The binder covers a surface of a twin-arginine translocation signal domain-containing protein from Chloroflexota, where helices and neighbouring loops present threonines, prolines and hydrophobic side chains, bordered by acidic residues. The binder, a 65-residue minibinder, meets it mainly through its N-terminal segment and third helix. All structures and changes in binding reported here are predicted, not measured.

Target sequence: MSHLSRRNFLKGSAVIAAAAAAGFHGLFGLRRSLAQMQDDDLQTVLDLAATAETLAATHYYMALTVGVIKFSDFEQKYLRAALESEQVHLDYLMANGGKALTNEFYFPNGVFENKATLATITEVAENAFIGAYLAATRIFAAASQPLLAMVAAQVAGVEAQHLAFMRSVGNQEPPNNVALLEPLFYNVSDAVPTLTPFLEGKAEGFDDIATAYPGREKIMEVVGKSALKPVLPATDPDAFKGAM

Starting binder: MRYDIELERFLADPEGAMRHYSKEKQRLKLYIMIASLKSRIAEGDSPELRQQLAVVRSYLRRVEA

Backbone model:
């Protein structure tokens, strides 16, 4: 680019930079008030994530233990690993001060008795968890917590595995149909309306009797022998030991 | 106001958002969407939210017909 183009570029670049800072879709996004949104505080992020993980652990526990849906050996192994992973995520969040808002959950009617319903509900929930963890990644980065942001990304990657698996269980092809995880939410709290029917037991099409989070002991009985690789969260002092 | 791009896509083009799903999957997603809108209304009622809820309920009736 010549220096004359650079000068004309600079005058046009005030317009292009404003459009690029907001994006060309950003005139639309500015109307949707992204600049006016306040980020969730970190405690809210941790509490909502802990609530989602407690729900996820309860969900996978019930899928495995109700005993009506027939899973192949491969599917059972995957579901036990998914259940253990959600418990590991919950343990991490609680160790960092997260407190679930409830330990009692309400599920769509018959979800643990119909494989197609289970696959659909799990896909919806996993997309919400992914969107929430992507929002958490942005929030932690903006709060100068880059290692917490990395942990949120570690977790989002695991939820993407669960999503693709459940899409496969639901006969969706390809099960791995995204090149980029979908950032459904800007703040973690934006996921609350989607989670609310699982938390409150008042939604049409949901059971009105709560299912309690079963507790770590019952979960580990169902998991059995762990098949998980013992990966450290990015905040662990030993996570990057070789990089020093 | 809570941000949810999936809800926004549905409201912009309900048939485009849903027509590629089986009717069972459409029903389940619409039930969750109705519950989501009711939660938003409980946080701060508005004519716009009530209209959105009516759109989703109308679509669900067509799916269940």
């Amino acid at each position: 680019m010549s220096h004359l183009s650079r000068r004309n570029f600079l005058k046009g670049s005030a317009v292009i930079a404003a459009a690029a800072a907001a994006g060309f879709h950003g005139l639309f996004g500015l109307r949707r008030s992204l600049a006016q949104m306040q980020d969730d505080d970190l405690q809210t992020v941790l509490d909502l994530a802990a609530t989602a993980e407690t729900l996820a652990a309860t969900h996978y526990y019930m899928a495995l233990t109700v005993g009506v849906i027939k899973f192949s050996d491969f599917e059972q192994k995957y579901l036990r690993a998914a259940l253990e992973s959600e418990q590991v995520h919950l343990d991490y969040l609680m160790a960092n001060g997260g407190k679930a808002l409830t330990n009692e959950f309400y599920f769509p009617n018959g979800v643990f008795e119909n494989k197609a319903t289970l696959a659909t509900i799990t896909e919806v929930a996993e997309n919400a968890f992914i969107g929430a963890y992507l929002a958490a990644t942005r929030i932690f980065a903006a709060a100068s917590q880059p290692l917490l942001a990395m942990v949120a990304a570690q977790v989002a990657g695991v939820e993407a595995q669960h999503l693709a698996f459940m899409r496969s269980v639901g006969n969706q092809e390809p099960p791995n149909n995204v090149a980029l995880l979908e950032p459904l939410f800007y703040n973690v709290s934006d996921a609350v309306p989607t989670l609310t029917p699982f938390l409150e037991g008042k939604a049409e099409g949901f059971d009105d009797i709560a299912t309690a989070y079963p507790g770590r002991e019952k979960i580990m009985e169902v998991v059995g022998k762990s098949a998980l690789k013992p990966v450290l969260p990015a905040t662990d002092p030993d996570a990057f030991k070789g990089a020093m | 106001m809570r941000y949810d791009i999936e809800l926004e896509r549905f409201l912009a083009d309900p048939e485009g958002a849903m027509r590629h799903y089986s009717k069972e999957k459409q029903r389940l997603k619409l039930y969750i969407m109705i519950a989501s809108l009711k939660s938003r209304i409980a946080e701060g009622d508005s004519p716009e939210l009530r209209q959105q809820l009516a759109v989703v309920r109308s679509y669900l009736r067509r799916v269940e017909a």

Mutations are always in the binder. Each variant is built on and compared with the reference, the best design up to that point.

## Variant 1: positions 28 and 35

The mutations p.Leu28Arg + p.Ala35Leu alter helix 3, where Leu28 rests against target Thr117, Thr120 and Ile121, and Ala35 against target Pro197. Given both, the binder is predicted to bind far worse, and they are dropped. No reliable placement emerges. A charge on an uncharged patch or extra bulk against the proline could be responsible.

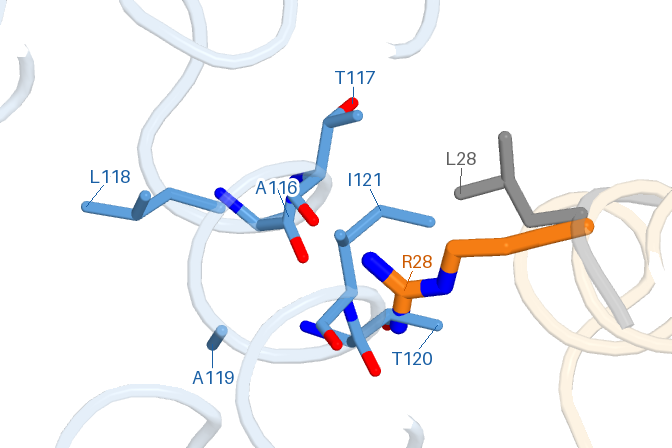
The p.Leu28Arg mutation, overlaid on the earlier pose near target Thr117, Thr120 and Ile121, with the old side chain gray, the new one orange and target residues blue. In every panel, a dashed line is a polar contact in that particular model; the discussion ignores those that don't recur across predictions.

## Variant 2: position 64

In helix 4, p.Glu64Arg replaces a residue with no lasting target contact. Against the reference, the variant is predicted to bind tighter, and it becomes the new reference. The binder repositions and Arg64 forms a salt bridge with target Glu204, so the charge reversal probably helps by complementing this acidic loop.

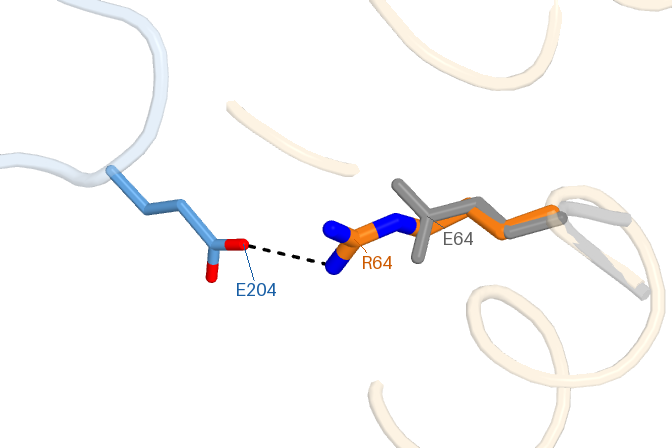
The p.Glu64Arg mutation beside target Glu204, with the old binder overlaid on the new pose.

## Variant 3: positions 5 and 8

The pair p.Ile5Val + p.Glu8Ile changes helix 1. Ile5 touches target Leu184 and shares a backbone hydrogen bond with it, while Glu8 lies against target Leu27 and Leu30. Predicted association is strongly disfavored, and the reference stays. The complex cannot be modelled with confidence. Both new residues are β-branched, which may suit this helix poorly, but the cause is unresolved.

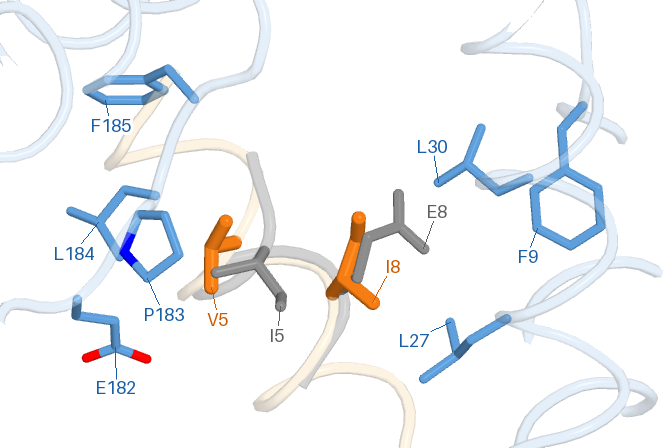
The p.Ile5Val + p.Glu8Ile mutations, overlaid on the earlier pose near target Leu27, Leu30 and Leu184.

## Variant 4: positions 4 and 40

In p.Asp4Asn + p.Arg40Met, the loop residue Asp4 starts out against target Phe185, and Arg40 of helix 3 against target Pro193. Following these mutations, predicted binding is enhanced, and both are kept. The pose moves, but each position retains its partner. Neutral side chains may be easier to bury against these nonpolar rings, though neither mutation can be credited alone.

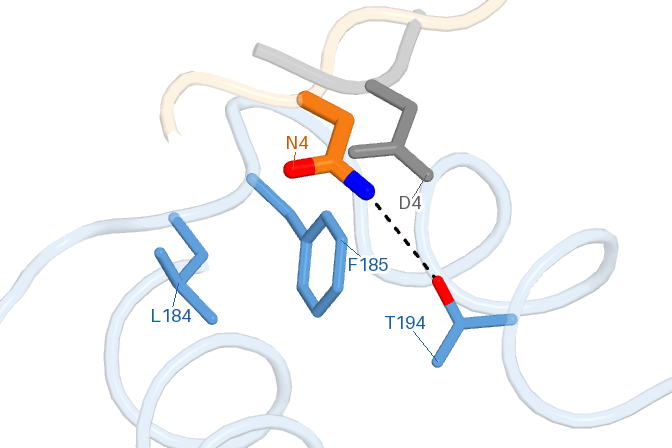
The p.Asp4Asn mutation near target Leu184, Phe185 and Thr194.

## Variant 5: positions 35 and 44

The mutations p.Ala35Glu + p.Gly44Glu replace the alanine touching target Pro197 and a loop glycine with no steady target partner. With both in place, the binder is expected to underperform the reference by a wide margin and is set aside. Glu35 reaches target Pro197 and Ala203, binder Ser36 gains a hydrogen bond to the backbone of target Pro193, and Glu44 finds no partner. Added negative charge near an acidic surface may outweigh the new contacts.

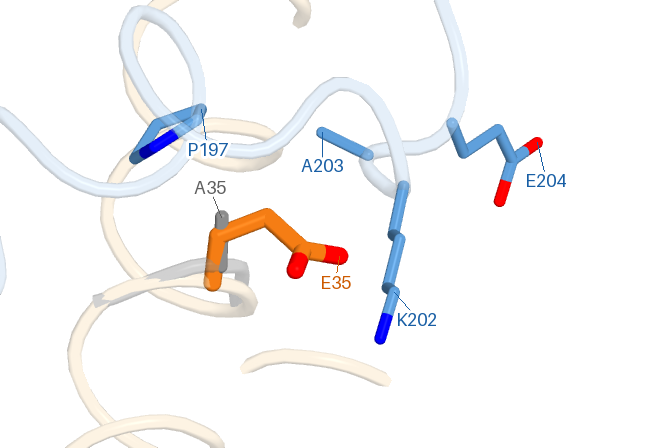
The p.Ala35Glu mutation near target Pro197, Ala203 and Glu204.

## Variant 6: position 39

In helix 3, p.Ser39Val replaces a serine that touches target Pro193 and Thr196 and hydrogen-bonds to the latter. With this mutation, the modelled complex is about as stable as before, so the reference stands. In a shifted pose, Val39 keeps both neighbours without the hydrogen bond, suggesting that nonpolar contact can substitute for it.

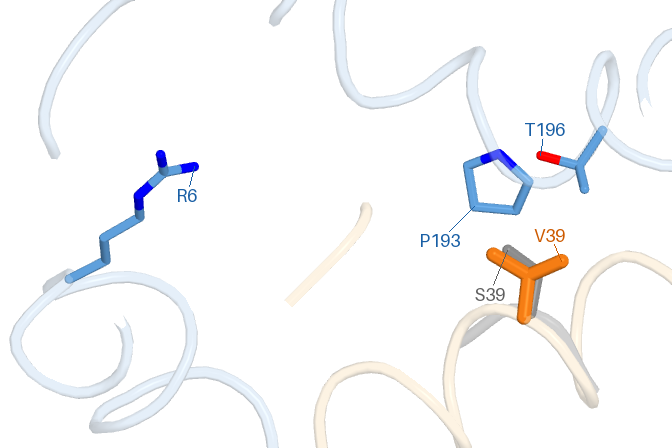
The p.Ser39Val mutation near target Pro193 and Thr196.

## Variant 7: position 32

The mutation p.Ile32Phe enlarges a helix 3 residue seated against target Val124, Phe198 and Phe206. The resulting binder is predicted to bind worse and is not kept. Phe32 has the same partners, but binder Leu28 loses target Thr117 and binder Tyr31 loses target Gly205. The ring may be too bulky to let its neighbours settle.

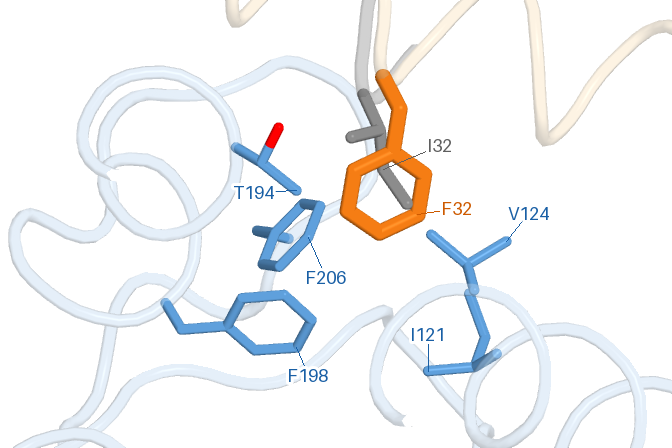
The p.Ile32Phe mutation among target Val124, Phe198 and Phe206.

## Variant 8: positions 29 and 31

In p.Lys29Tyr + p.Tyr31Phe, both in helix 3, the original Lys29 only grazes target Val124, while Tyr31 lies along target Glu204 and Gly205. This variant is predicted to bind tighter than the reference and replaces it. Tyr29 covers target Thr120 and Val124, and Phe31 keeps the contacts of its predecessor. The broader coverage is a plausible cause, though it is not isolated.

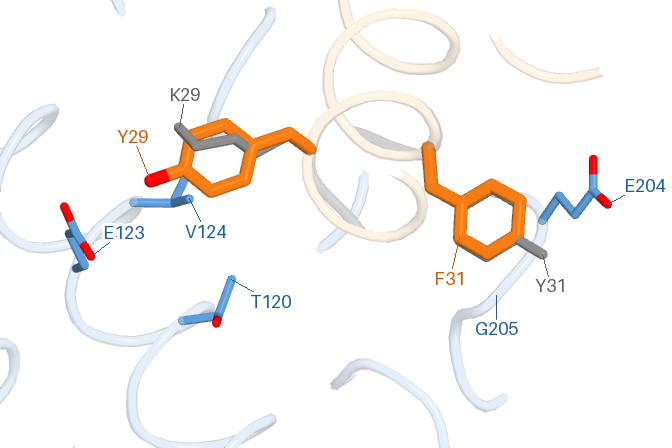
The p.Lys29Tyr + p.Tyr31Phe mutations near target Thr120, Val124, Glu204 and Gly205.

## Variant 9: positions 5 and 36

The pair p.Ile5Arg + p.Ser36Ala changes the isoleucine on target Leu184 and a helix 3 serine on target Pro193. Computed association is favored over the reference, and both mutations carry forward. Arg5 preserves the Leu184 contacts, reaches target Glu182 and hydrogen-bonds to the backbone of target Pro183. Ala36 stays on Pro193. The gain could come from the arginine's reach or from alanine's nonpolar, helix-favoring character.

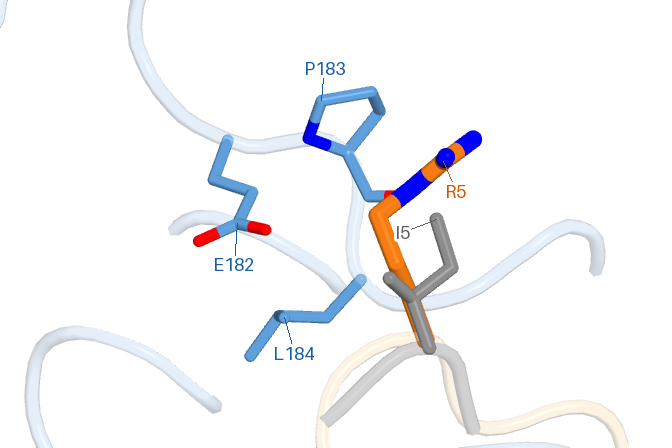
The p.Ile5Arg mutation beside target Glu182, Pro183 and Leu184.

## Variant 10: positions 35 and 39

The combination p.Ala35Glu + p.Ser39Val replaces the alanine on target Pro197 and the serine bonded to target Thr196. Predicted binding is reduced, and the reference is retained. Glu35 adds target Ala203 but sits near target Glu200, while Val39 adds target His25 and gives up the hydrogen bond. Some contacts form elsewhere, but binder Lys25, Leu28 and Tyr29 lose target Gln172, Thr117 and Thr120, respectively. Since valine alone makes little predicted difference, the glutamate is the likelier cause.

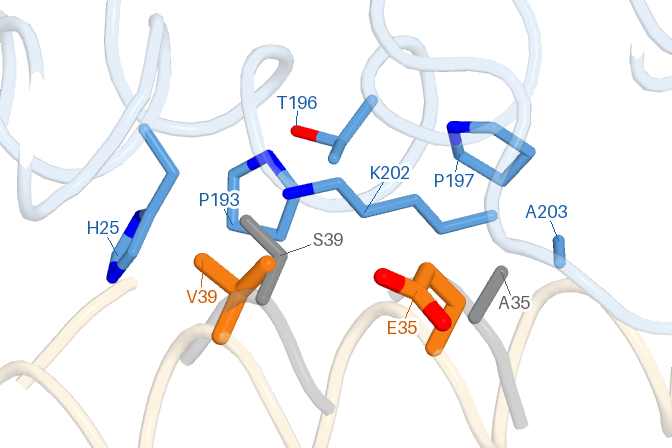
The p.Ala35Glu + p.Ser39Val mutations near target His25, Pro193, Thr196, Pro197 and Ala203.

## Variant 11: positions 3 and 28

In p.Tyr3Trp + p.Leu28Val, the loop residue Tyr3 initially contacts target Leu184 and Phe185, with its backbone bonded to target Asp190. Leu28 spans target Thr117, Thr120 and Ile121. The variant is expected to underperform the reference and is discarded. Trp3 keeps the tyrosine's contacts, but Val28 misses Thr117. The pose shifts, and binder Lys25 and Tyr29 lose target Gln172 and Thr120. Valine may be too short, or tryptophan may displace the binder.

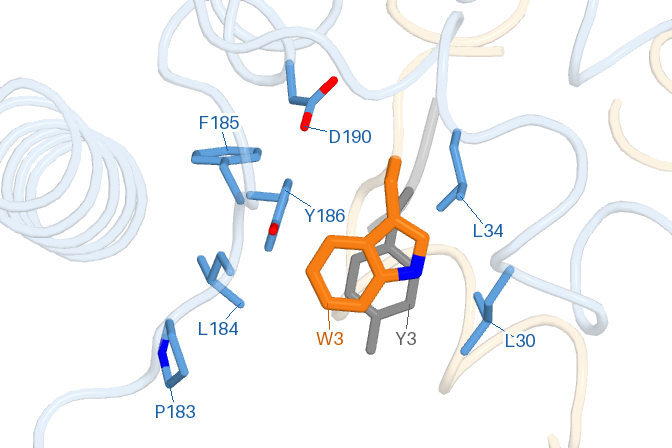
The p.Tyr3Trp mutation near target Leu184, Phe185 and Asp190.

## Variant 12: positions 1 and 24

The mutations p.Met1Val + p.Glu24Asn affect the N-terminal methionine, which has no persistent contact, and a helix 3 glutamate that brushes target Thr117. The complex is predicted to be about as stable as before, and neither is adopted. Val1 skims target Arg32 and Asn24 hydrogen-bonds to Thr117. Such peripheral contacts probably offer little over contact with water.

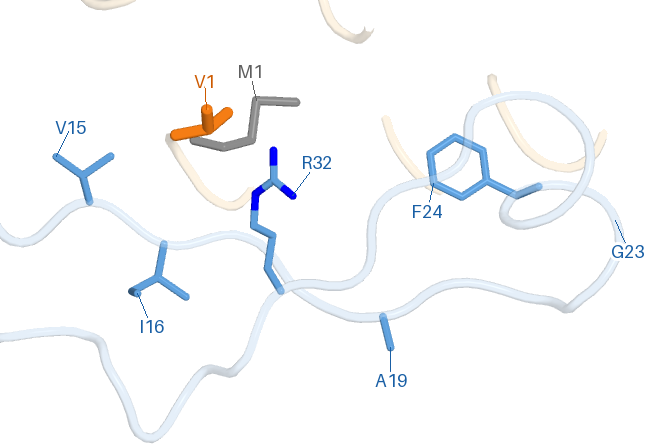
The p.Met1Val mutation near target Phe24 and Arg32.

## Variant 13: positions 3 and 39

The pair p.Tyr3Leu + p.Ser39Thr replaces the ring on target Leu184 and Phe185 and the serine bonded to target Thr196. This binder is expected to bind worse, so the reference stays. Leu3 holds no steady contact, and Thr39 touches target Pro193 and Thr196 without the hydrogen bond. The binder shifts, its Met1 and Arg2 finding new partners as Arg2 leaves target Ser189 and Pro193. Because the similarly shaped valine is tolerated at 39, loss of the ring is the more probable cause.

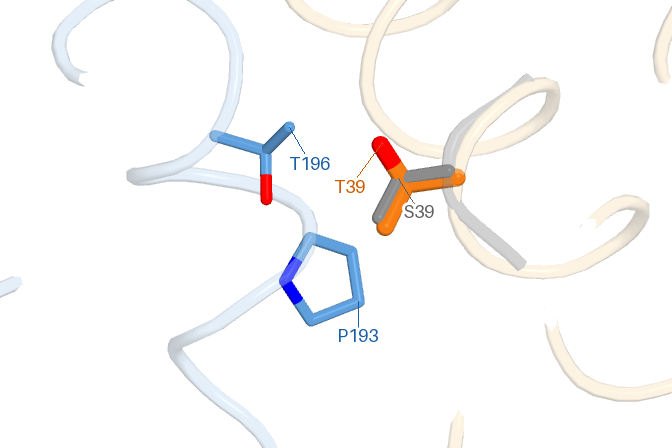
The p.Ser39Thr mutation near target Pro193 and Thr196.

## Variant 14: positions 28 and 44

In p.Leu28Phe + p.Gly44Ala, the residues replaced are the leucine on target Thr117, Thr120 and Ile121 and the noncontacting loop glycine. Variant and reference are predicted to bind about equally, and the reference is kept. In an altered pose, Phe28 contacts target Pro108, Ile121, Val124 and Phe206, while Ala44 remains free. Binder Glu24 gains target Thr117, but binder Lys25, Tyr29 and Ile32 lose contacts. The gains and losses appear to cancel.

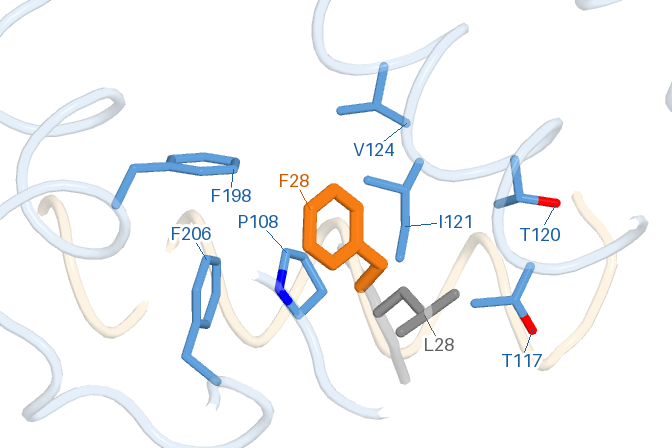
The p.Leu28Phe mutation among target Pro108, Ile121, Val124 and Phe206.

## Variant 15: positions 5 and 31

The mutations p.Arg5Leu + p.Phe31Tyr replace the arginine along target Glu182, Pro183 and Leu184 and the ring on target Glu204 and Gly205. Modelled association is on par with the reference, which stands. The pose shifts, Leu5 retains only Leu184, including the backbone bond, and Tyr31 keeps both partners. Unless the effects offset each other, neither the arginine's extra contacts nor the absence of the hydroxyl matters much.

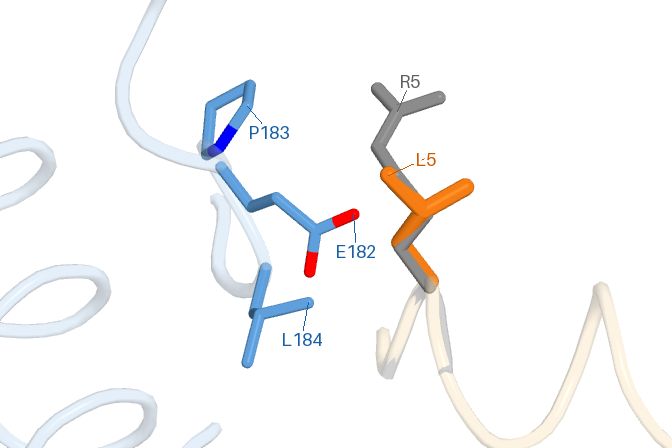
The p.Arg5Leu mutation beside target Glu182, Pro183 and Leu184.

## Variant 16: positions 29 and 39

The pair p.Tyr29Glu + p.Ser39Pro replaces the tyrosine on target Thr120 and Val124 and the serine on target Pro193 and Thr196. Predicted binding is sharply reduced, and both are rejected. No dependable arrangement is found. Proline may distort helix 3, and glutamate trades a ring for negative charge near target Glu123.

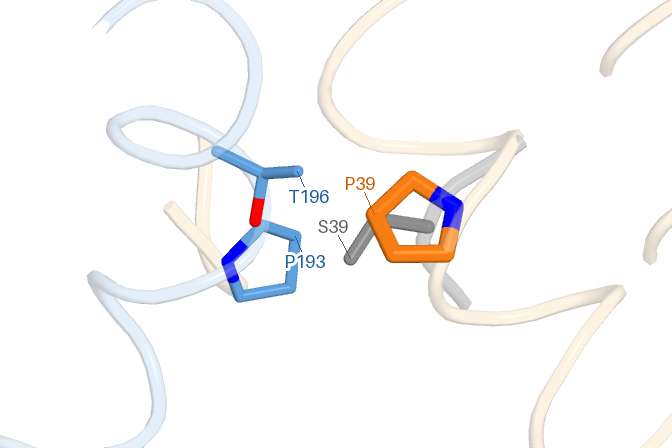
The p.Ser39Pro mutation, overlaid on the earlier pose near target Pro193 and Thr196.

## Variant 17: positions 31 and 52

In p.Phe31Asn + p.Gln52Val, the original Phe31 lies on target Glu204 and Gly205, whereas Gln52 in helix 4 has no stable target contact. The binder is expected to fall far short of the reference and is not kept. Its position on the target is uncertain. Asparagine probably cannot cover the loop as a ring does, and both new residues favor helices less.

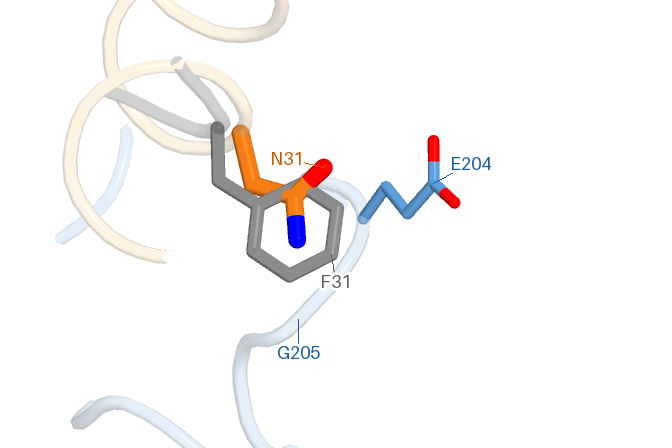
The p.Phe31Asn mutation, overlaid on the earlier pose near target Glu204 and Gly205.

## Variant 18: position 35

Here p.Ala35Glu alone replaces the alanine on target Pro197. The complex is predicted to be less stable, and the reference remains. Glu35 adds target Ala203 and binder Ile32 gains target Thr194, but binder Lys25, Leu28 and Tyr29 again lose target Gln172, Thr117 and Thr120. Binder Glu6 also approaches the like-charged target Glu182. A longer side chain here seems to unsettle helix 3, consistent with every variant at this position.

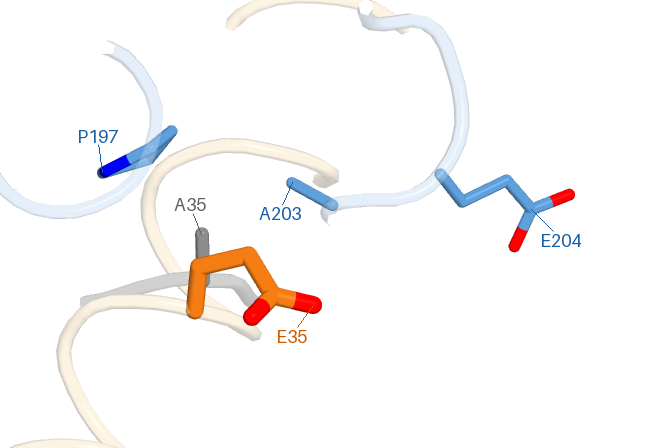
The p.Ala35Glu mutation near target Pro197, Ala203 and Glu204.

## The resulting design

The best design is variant 9, which carries p.Asp4Asn + p.Ile5Arg + p.Lys29Tyr + p.Tyr31Phe + p.Ser36Ala + p.Arg40Met + p.Glu64Arg. It is predicted to bind far better than the starting binder, with a confidently modelled interface.

Final binder: MRYNRELERFLADPEGAMRHYSKEKQRLYLFIMIAALKSMIAEGDSPELRQQLAVVRSYLRRVRA

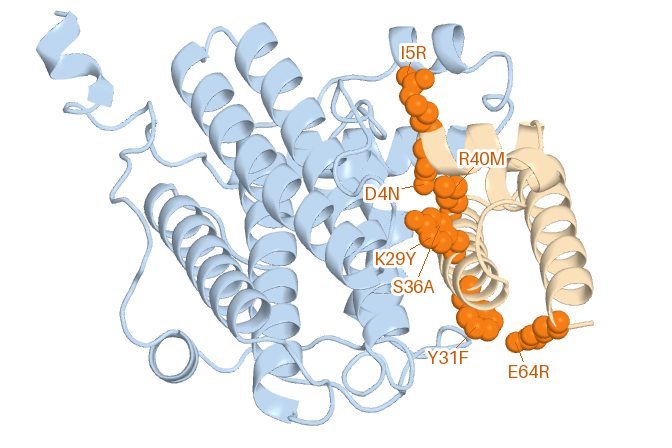
The final complex, with the target pale blue, the binder pale orange and side chains that differ from the start as orange spheres.

## What the target wants

The predictions favor a largely nonpolar face on binder helix 3. That means leucine or phenylalanine at 28 near target Ile121, tyrosine at 29 over target Thr120 and Val124, an aromatic ring at 31 on target Glu204 and Gly205, and isoleucine at 32 against target Val124 and Phe206. Along target Pro193, Thr196 and Pro197, they favor alanine at 35 and 36, serine or valine at 39, and methionine at 40.

At the binder's N-terminus, they favor tyrosine at 3 and asparagine at 4 against target Phe185, with arginine or leucine at 5 keeping the backbone bond to target Leu184. Arginine at 64 complements target Glu204. Apart from positions 32, 35, 39 and 64, these preferences rest on paired mutations and are less certain.

The predictions most clearly disfavor glutamate at 35 and phenylalanine at 32. Paired variants also argue against arginine at 28, glutamate at 29, proline at 39, and losing the ring at 3 or 31.